Client: A histidine at the very tip of the target chain marks one edge of this site. The target is a DUF86 domain-containing protein from Promicromonospora, and the binder is a nanobody.

Target: MTGGVAGSTGGDGAADREKVARYLADLARFGEQARRLVSEGHEAYMAQTFDGERSRGFGEHIVLNIATVAERLPEWFKEQHPDIGWPALKGMRNLIAHVYDGVDDELVWRALEKRVPWMVEELLH

Starting binder: QVQLVETGGGLVQPGGSLRLSCTASGFTRPLLLVTWYRQAPGKQRELVAVIIPRYELTNYTDSVRGRFTISRDNTKNMVYLQMNSLKPEDTAVYYCNVNSRDSWGQGTQVTVSS

A model of the two together, with the target as the first chain:
Amino acid sequence: MTGGVAGSTGGDGAADREKVARYLADLARFGEQARRLVSEGHEAYMAQTFDGERSRGFGEHIVLNIATVAERLPEWFKEQHPDIGWPALKGMRNLIAHVYDGVDDELVWRALEKRVPWMVEELLH
Amino acid sequence: QVQLVETGGGLVQPGGSLRLSCTASGFTRPLLLVTWYRQAPGKQRELVAVIIPRYELTNYTDSVRGRFTISRDNTKNMVYLQMNSLKPEDTAVYYCNVNSRDSWGQGTQVTVSS
């Protein structure tokens, strides 16, 4: 049997659909983490204390995880959601890894506060 | 306040079946995803199955794939876990979770024993 004659050879086979399900569940989890972190407040996040450093570290972790999912989601799924801005989500890791500057904490905060919850709602609602 | 009630557990022989139910009340937001977890004594809670209603997508941990089926009933705000071909290693307290919130019910005990 030659699979090459199948007209519809899109990339949403059973294994791919389960992979997407797992990545979307991960995004929901990261979104909830972001919501909880943001709920502690901007002042607490920016505080020059050990607790503030811990909060910012966790926020960066969330952003890096989201960027990884955006990188690994199958193209067929991303094509169904062009408004998400997948290159920008993948590029969020650049907010963390700067050669010349430190982490821009305000940009990371804004991503956690606005971009992340918006993305989760757009994808899962 | 979201409340989760798991039911349907019980004692069953290996090879048997059970259907677990999860009822969510007080929930004011859409069900974006629903997850079943289980926890055996002395172990950490582990993911069993997830359903994402918008895309009708499901995922299962390898040890239950092909034996368990997660589904939902939109009209009653209920989610089910159909468990077939049960094995002793499926013995655990089963919990449901919605939208990845840190809010848990009491769970329902499933015991698979000869």
């Amino acid at each position: 049997m030659t699979g090459g004659v199948a007209g519809s050879t899109g990339g949403d086979g059973a294994a791919d659909r389960e992979k997407v399900a797992r990545y979307l569940a991960d995004l929901a989890r990261f979104g909830e983490q972001a919501r909880r972190l943001v709920s502690e407040g901007h002042e607490a996040y920016m505080a020059q204390t050990f607790d503030g450093e811990r909060s910012r570290g966790f926020g960066e972790h969330i952003v890096l995880n989201i960027a990884t999912v955006a990188e690994r989601l199958p193209e067929w799924f991303k094509e169904q959601h062009p408004d998400i801005g997948w290159p920008a989500l993948k590029g969020m890791r650049n907010l963390i890894a700067h050669v010349y500057d430190g982490v821009d904490d305000e940009l990371v905060w804004r991503a956690l506060e606005k971009r992340v919850p918006w993305m989760v709602e757009e994808l899962l609602h | 306040q979201v409340q989760l009630v798991e039911t349907g557990g019980g004692l069953v022989q290996p090879g048997g079946s059970l259907r677990l139910s999860c009822t969510a009340s007080g929930f004011t937001r859409p069900l974006l995803l629903v997850t079943w977890y289980r926890q055996a004594p002395g172990k950490q809670r582990e993911l069993v199955a997830v359903i994402i209603p918008r895309y009708e997508l499901t995922n299962y941990t390898d040890s239950v794939r092909g034996r368990f089926t997660i589904s939902r009933d939109n009209t009653k705000n209920m989610v089910y876990l159909q468990m077939n071909s049960l094995k002793p290693e499926d013995t655990a307290v089963y919990y449901c979770n919605v939208n990845s919130r840190d809010s848990w019910g009491q769970g329902t005990q499933v015991t698979v024993s000869s």

Consultant: That is His125, next to a largely helical surface. Every structure and binding outcome here is computed, not measured. Numbering runs sequentially along each chain, without an antibody scheme. Swaps are always in the binder, and each candidate is compared with the template, the best design so far.

Client: Pro30 in CDR1 rests against the target's His125. Can Pro30 to Ile out-bind the template?

Consultant: No, it is predicted to fall short. Ile30 finds no steady partner, and proline's rigid ring may have helped shape the loop.

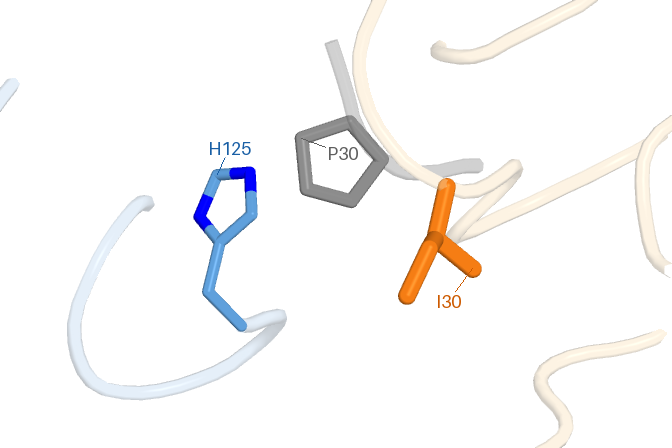
Pro30 to Ile beside the target's His125, with the old side chain gray, the new one orange and target residues blue. These views use one predicted model apiece and draw its polar contacts as dashes; the discussion ignores those that don't recur across predictions.

Client: Leu33 touches the target's Ala25 and Ala28. Does Leu33 to Phe do anything to binding?

Consultant: Yes, it greatly weakens predicted binding, and no reliable pose emerges. The ring is probably too bulky for this close approach to the helix.

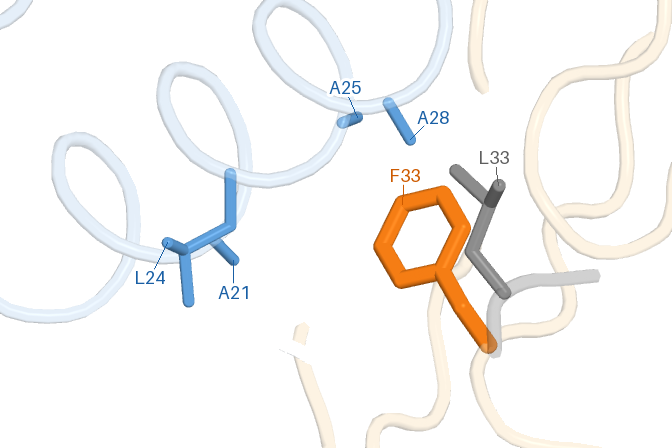
Leu33 to Phe, with the target's Ala25 and Ala28.

Client: In CDR2, Leu57 covers the target's Arg17, Val20 and Ala21, while Thr58 grazes Glu18 and Ala21. Would Leu57 to Val with Thr58 to Arg leave binding unaffected?

Consultant: No, predicted binding drops. Val57 keeps the same partners and Arg58 only skims the surface. Contacts shift elsewhere, but neither swap can be singled out.

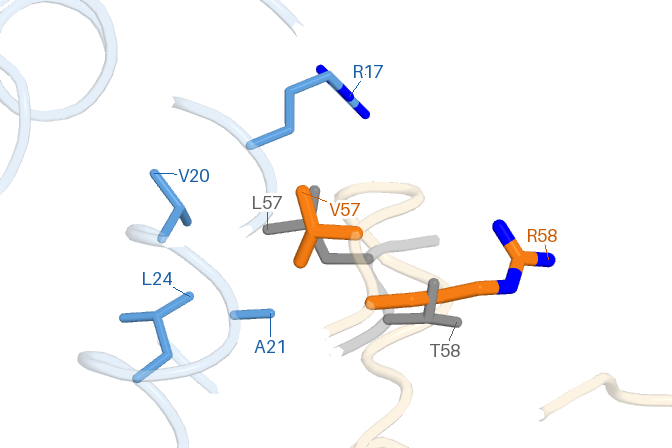
Leu57 to Val and Thr58 to Arg, with the target's Arg17, Val20 and Ala21.

Client: Leu32 lies against the target's Leu124 and His125. Can Leu32 to Tyr beat the template?

Consultant: Yes, in the prediction it can, and it becomes the template. Tyr32 keeps both partners, perhaps covering them better with its broad ring. The binder's Arg101 also gains a salt bridge to the target's Glu32.

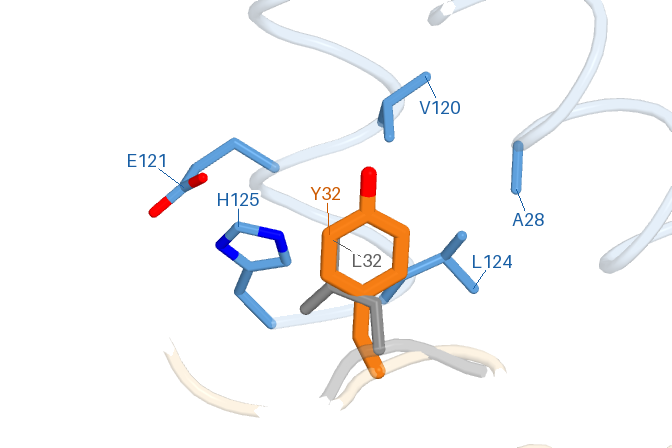
Leu32 to Tyr, with the target's Leu124 and His125.

Client: Beside that tyrosine, Arg54 hydrogen-bonds to the target backbone at Glu122 and Leu123 and touches Leu123 and Leu124. Does Tyr32 to Lys with Arg54 to Lys change anything?

Consultant: Yes, computed binding weakens. Lys32 keeps its partners and adds a backbone hydrogen bond to His125, while Lys54 retains only the bond to Leu123. Losing either the ring or arginine's wider network could explain it.

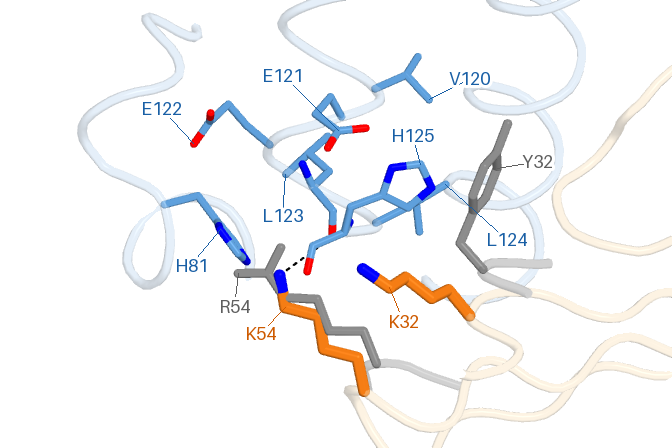
Tyr32 to Lys and Arg54 to Lys, with the target's Glu122, Leu123, Leu124 and His125.

Client: Ser100 in CDR3 just brushes the target's Ala28, Arg29 and Glu32. Is it true that Ser100 to Gln would leave binding unaffected?

Consultant: Yes, essentially unaffected in the model, so the template stays. Gln100 hydrogen-bonds to the target's Ala25 backbone and lies against Ala28 and Arg29, but these extra contacts bring no clear gain.

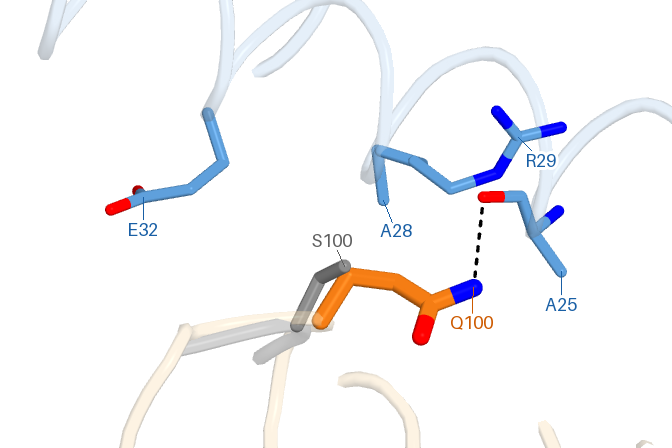
Ser100 to Gln, with the target's Ala25, Ala28 and Arg29.

Client: From that same light contact, can Ser100 to Arg out-bind the template?

Consultant: No, it is predicted to fall far short. Arg100 also reaches the target's Ala28 and Arg29, but puts positive charge beside that arginine. Since neutral glutamine fits, repulsion is the likely cause.

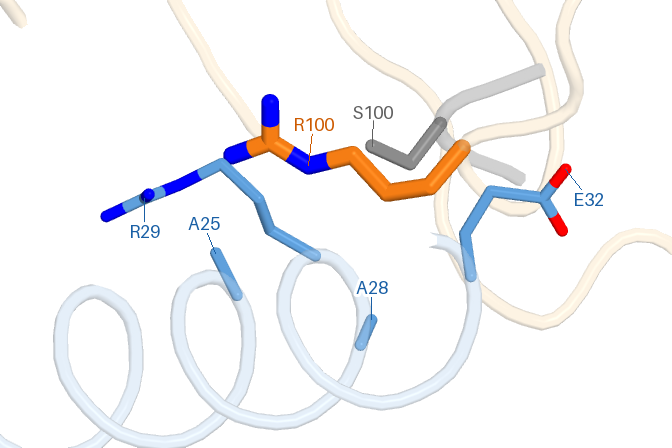
Ser100 to Arg, with the target's Ala28 and Arg29.

Client: Ile52 contacts the target's Ala21 and Leu24. Tyr55 nestles among Leu24, Phe77, His81 and Leu123, hydrogen-bonding to His81 and the Leu123 backbone. Does Ile52 to Met with Tyr55 to Leu affect binding?

Consultant: Yes, predicted binding weakens sharply, with no dependable pose. Leucine cannot make tyrosine's side-chain hydrogen bonds, though this pair alone cannot assign the blame.

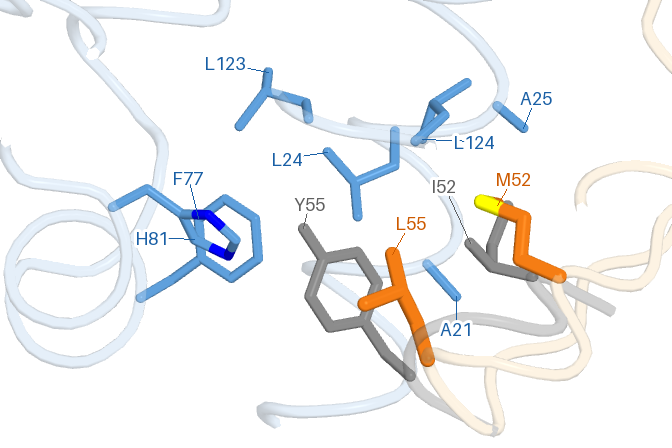
Ile52 to Met and Tyr55 to Leu, with the target's Ala21, Leu24, Phe77, His81 and Leu123.

Client: The binder's Arg29 forms a salt bridge with the target's Glu121. Would Arg29 to Trp leave binding unaffected?

Consultant: Yes, the prediction hardly moves, and the template stays. Trp29 makes no lasting contact, and the bridge from the binder's Asp102 to the target's Arg36 also disappears. These outlying charge pairs seem to contribute little.

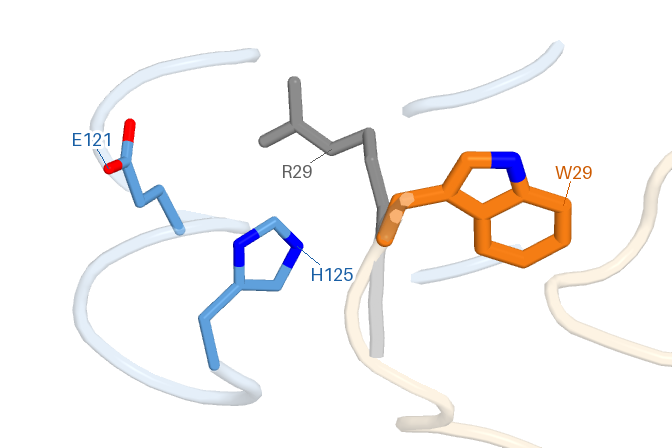
Arg29 to Trp, with the target's Glu121 and His125.

Client: Back in the pocket by the target's Phe77 and His81, can Tyr55 to Leu alone out-bind the template?

Consultant: No, it falls far short in the model, again without a trustworthy pose. This swap is damaging by itself, which suggests that the pocket needs the ring, the hydroxyl or both.

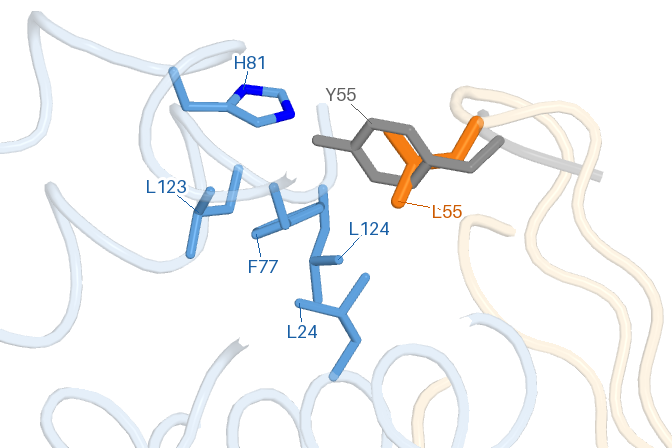
Tyr55 to Leu, with the target's Leu24, Phe77, His81 and Leu123.

Client: Leu57 covers the target's Arg17, Val20 and Ala21, and Arg101 pairs with its Glu32, close to Arg35. Does Leu57 to Tyr with Arg101 to His do anything?

Consultant: Yes, it greatly weakens expected binding, and no convincing pose forms. Tyrosine may crowd the helix, and mostly uncharged histidine is a poor salt-bridge partner. Either could matter.

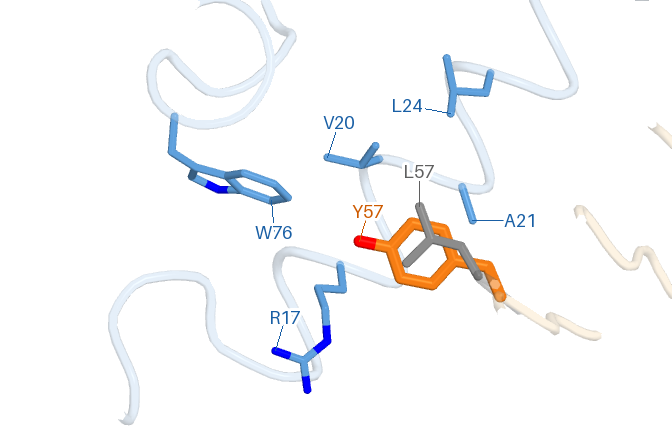
Leu57 to Tyr, with the target's Arg17, Val20 and Ala21.

Client: Tyr32 meets the target's Leu124 and His125, and Ile52 its Ala21 and Leu24. Would Tyr32 to Glu with Ile52 to Leu leave binding unchanged?

Consultant: No, predicted binding drops steeply. Both keep their partners, though the binder's Arg101 loses its bridge. Glutamate may be unwelcome near the target's acidic chain end, or leucine may fit less snugly.

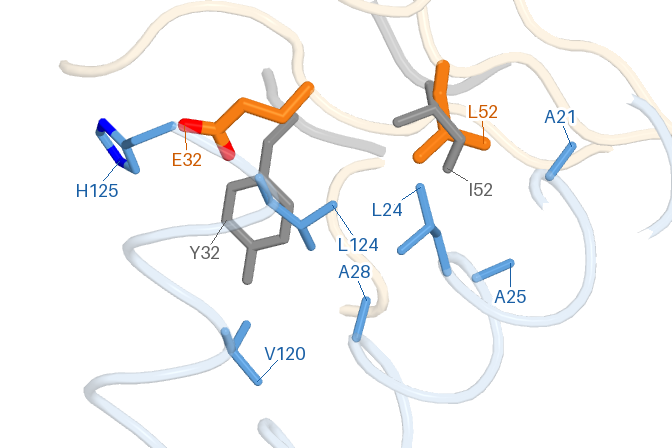
Tyr32 to Glu and Ile52 to Leu, with the target's Ala21, Leu24, Leu124 and His125.

Client: Tyr55 fills its pocket, and Asn59 hydrogen-bonds to the target's Glu18 backbone. Can Tyr55 to Glu with Asn59 to Leu out-bind the template?

Consultant: No, it is predicted to fall far short. Glu55 still touches Phe77 and bonds to His81, but loses Leu24 and Leu123. Leu59 trades its hydrogen bond for contact with Glu18, Ala21 and Arg22. A charge in the greasy pocket is a plausible cause, though not an isolated one.

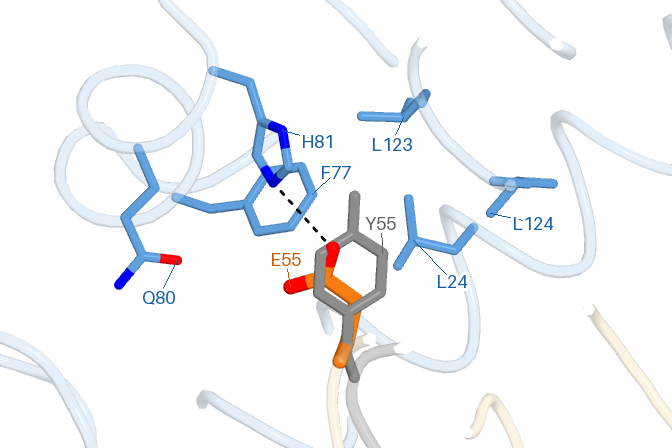
Tyr55 to Glu, with the target's Leu24, Phe77, His81 and Leu123.

Client: Leu33 now touches the target's Ala25, and Leu57 still covers Arg17, Val20 and Ala21. Does Leu33 to Tyr with Leu57 to Tyr alter binding?

Consultant: Yes, modelled binding weakens greatly, and the pose shifts. Tyr33 moves to the target's Ala28 and Leu124, and Tyr57 to Ala21, Arg22 and Ala25. The binder's Ile52 loses its hold, suggesting that the rings push the binder out of place.

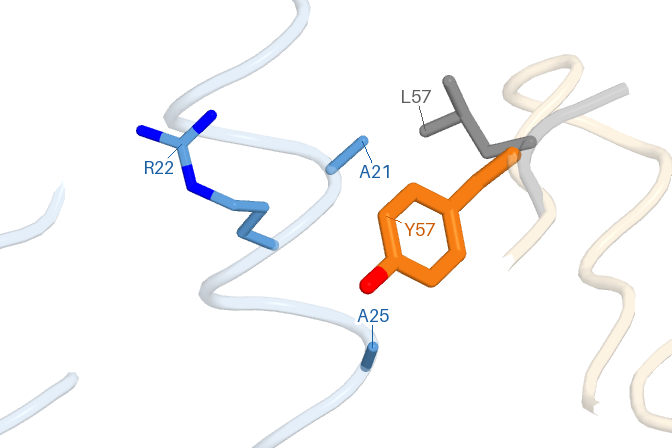
Leu57 to Tyr, with the old binder laid onto the new pose beside the target's Ala21, Arg22 and Ala25.

Client: Arg54 grips the target backbone at Glu122 and Leu123. Is it true that Arg54 to Asn would leave binding unaffected?

Consultant: No, computed binding falls sharply. Asn54 bonds only to the target's Leu124 backbone. Backbone carbonyls at a helix end welcome positive charge, and asparagine probably lacks both the charge and the reach.

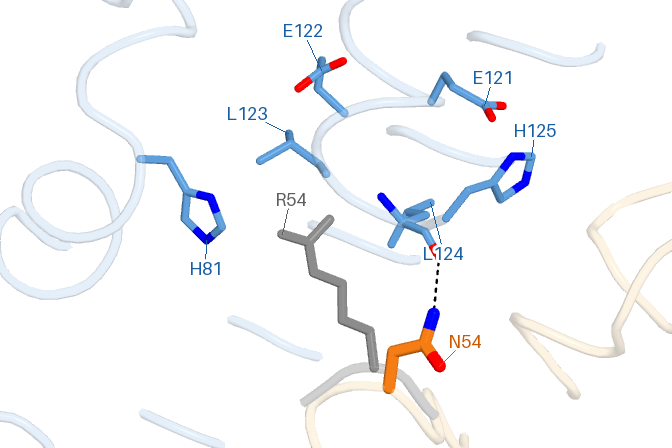
Arg54 to Asn, with the target's Glu122, Leu123 and Leu124.

Client: Ile52 sits against the target's Ala21 and Leu24. Can Ile52 to Ser beat the template?

Consultant: No, the prediction puts it far behind. Ser52 scarcely reaches Leu24, and this small polar residue probably leaves a gap over the hydrophobic patch.

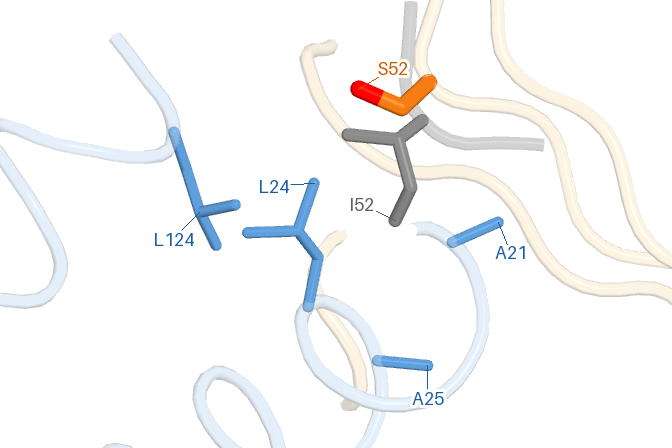
Ile52 to Ser, with the target's Ala21 and Leu24.

Client: Asn59 has that hydrogen bond to the target's Glu18 backbone. Does Asn59 to Ser do anything?

Consultant: Yes, it strengthens predicted binding and joins the template. Ser59 sits against Glu18, and the backbone of the binder's Tyr60 gains a hydrogen bond to that residue. The shorter side chain may let the strand settle closer.

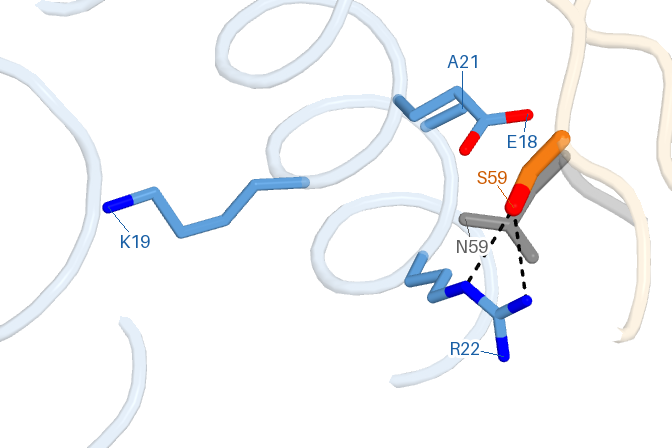
Asn59 to Ser, with the target's Glu18 and Arg22.

Client: Leu33 touches the target's Ala25, and Ser100 its Arg29. Would Leu33 to Val with Ser100 to Gln leave binding unaffected?

Consultant: No, predicted binding rises, and both swaps enter the template. Val33 keeps Ala25, while Gln100 bonds to the Ala25 backbone and lies against the target's Ala28 and Arg29. Glutamine alone was neutral on an earlier template, so valine's compactness may help, but the gain belongs to the pair.

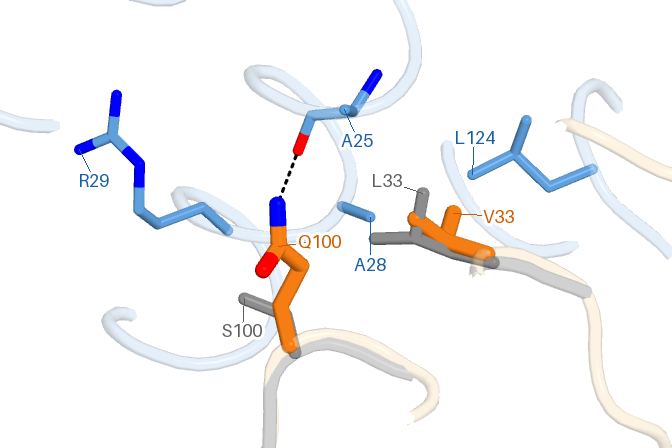
Leu33 to Val and Ser100 to Gln, with the target's Ala25, Ala28 and Arg29.

Client: Arg54 still bonds to the target's Glu122 and Leu123 backbone, and touches Leu123, Leu124 and His125. Can Arg54 to Lys out-bind the template?

Consultant: No, the prediction is a tie, so arginine stays. Lys54 keeps those hydrogen bonds and the contacts with Leu124 and His125, so a long, positive side chain seems sufficient. That casts suspicion on Lys32 in the earlier lysine pair, although the template has since changed.

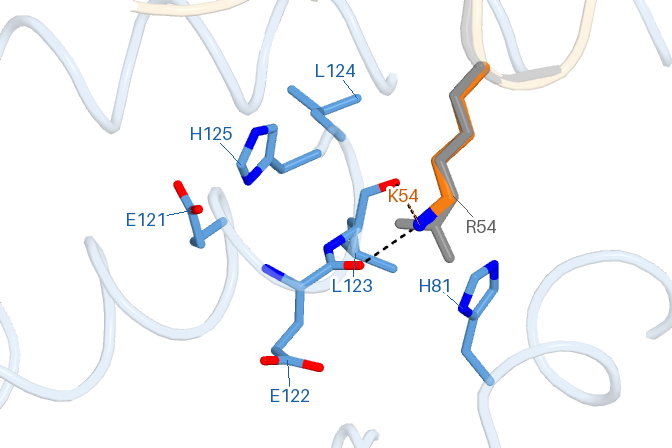
Arg54 to Lys, with the target's Glu122, Leu123, Leu124 and His125.

Client: Which design comes out best overall?

Consultant: The one carrying Tyr32, Val33, Ser59 and Gln100. It is predicted to bind far better than the start, with a confidently modelled interface.

Final binder: QVQLVETGGGLVQPGGSLRLSCTASGFTRPLYVVTWYRQAPGKQRELVAVIIPRYELTSYTDSVRGRFTISRDNTKNMVYLQMNSLKPEDTAVYYCNVNQRDSWGQGTQVTVSS

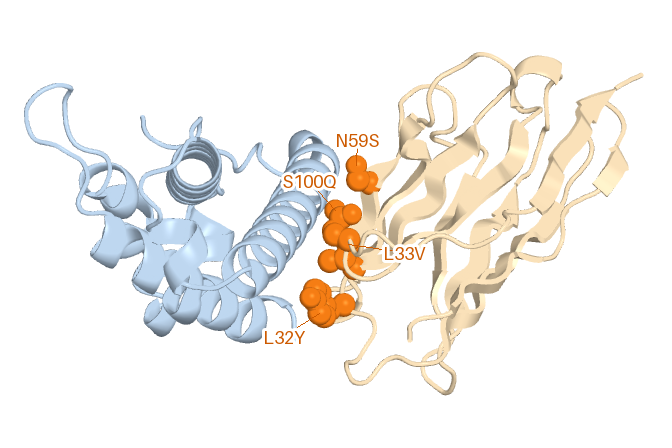
The final complex, with the target pale blue, the binder pale orange and side chains that differ from the start as orange spheres.

Client: So what does this target want from a binder?

Consultant: The predictions favor a CDR2 core: Tyr55 in the pocket formed by the target's Leu24, Phe77, His81 and Leu123, hydrophobic Ile52 over Ala21 and Leu24, and arginine or lysine at 54 against the helix end. Around it, they favor Pro30 and Tyr32 toward the target's final residues, and small Ser59 by its Glu18 and Arg22. Along the alanine-rich helix face, they favor aliphatic Val33 and Leu57, with neutral Gln100.

They disfavor shortening binder positions 52 or 54, replacing Tyr55, and putting positive charge at 100 beside the target's Arg29. Aromatic rings also fare badly at 33 and, on evidence from paired swaps only, at 57. The salt bridge from the binder's Arg29 appears dispensable.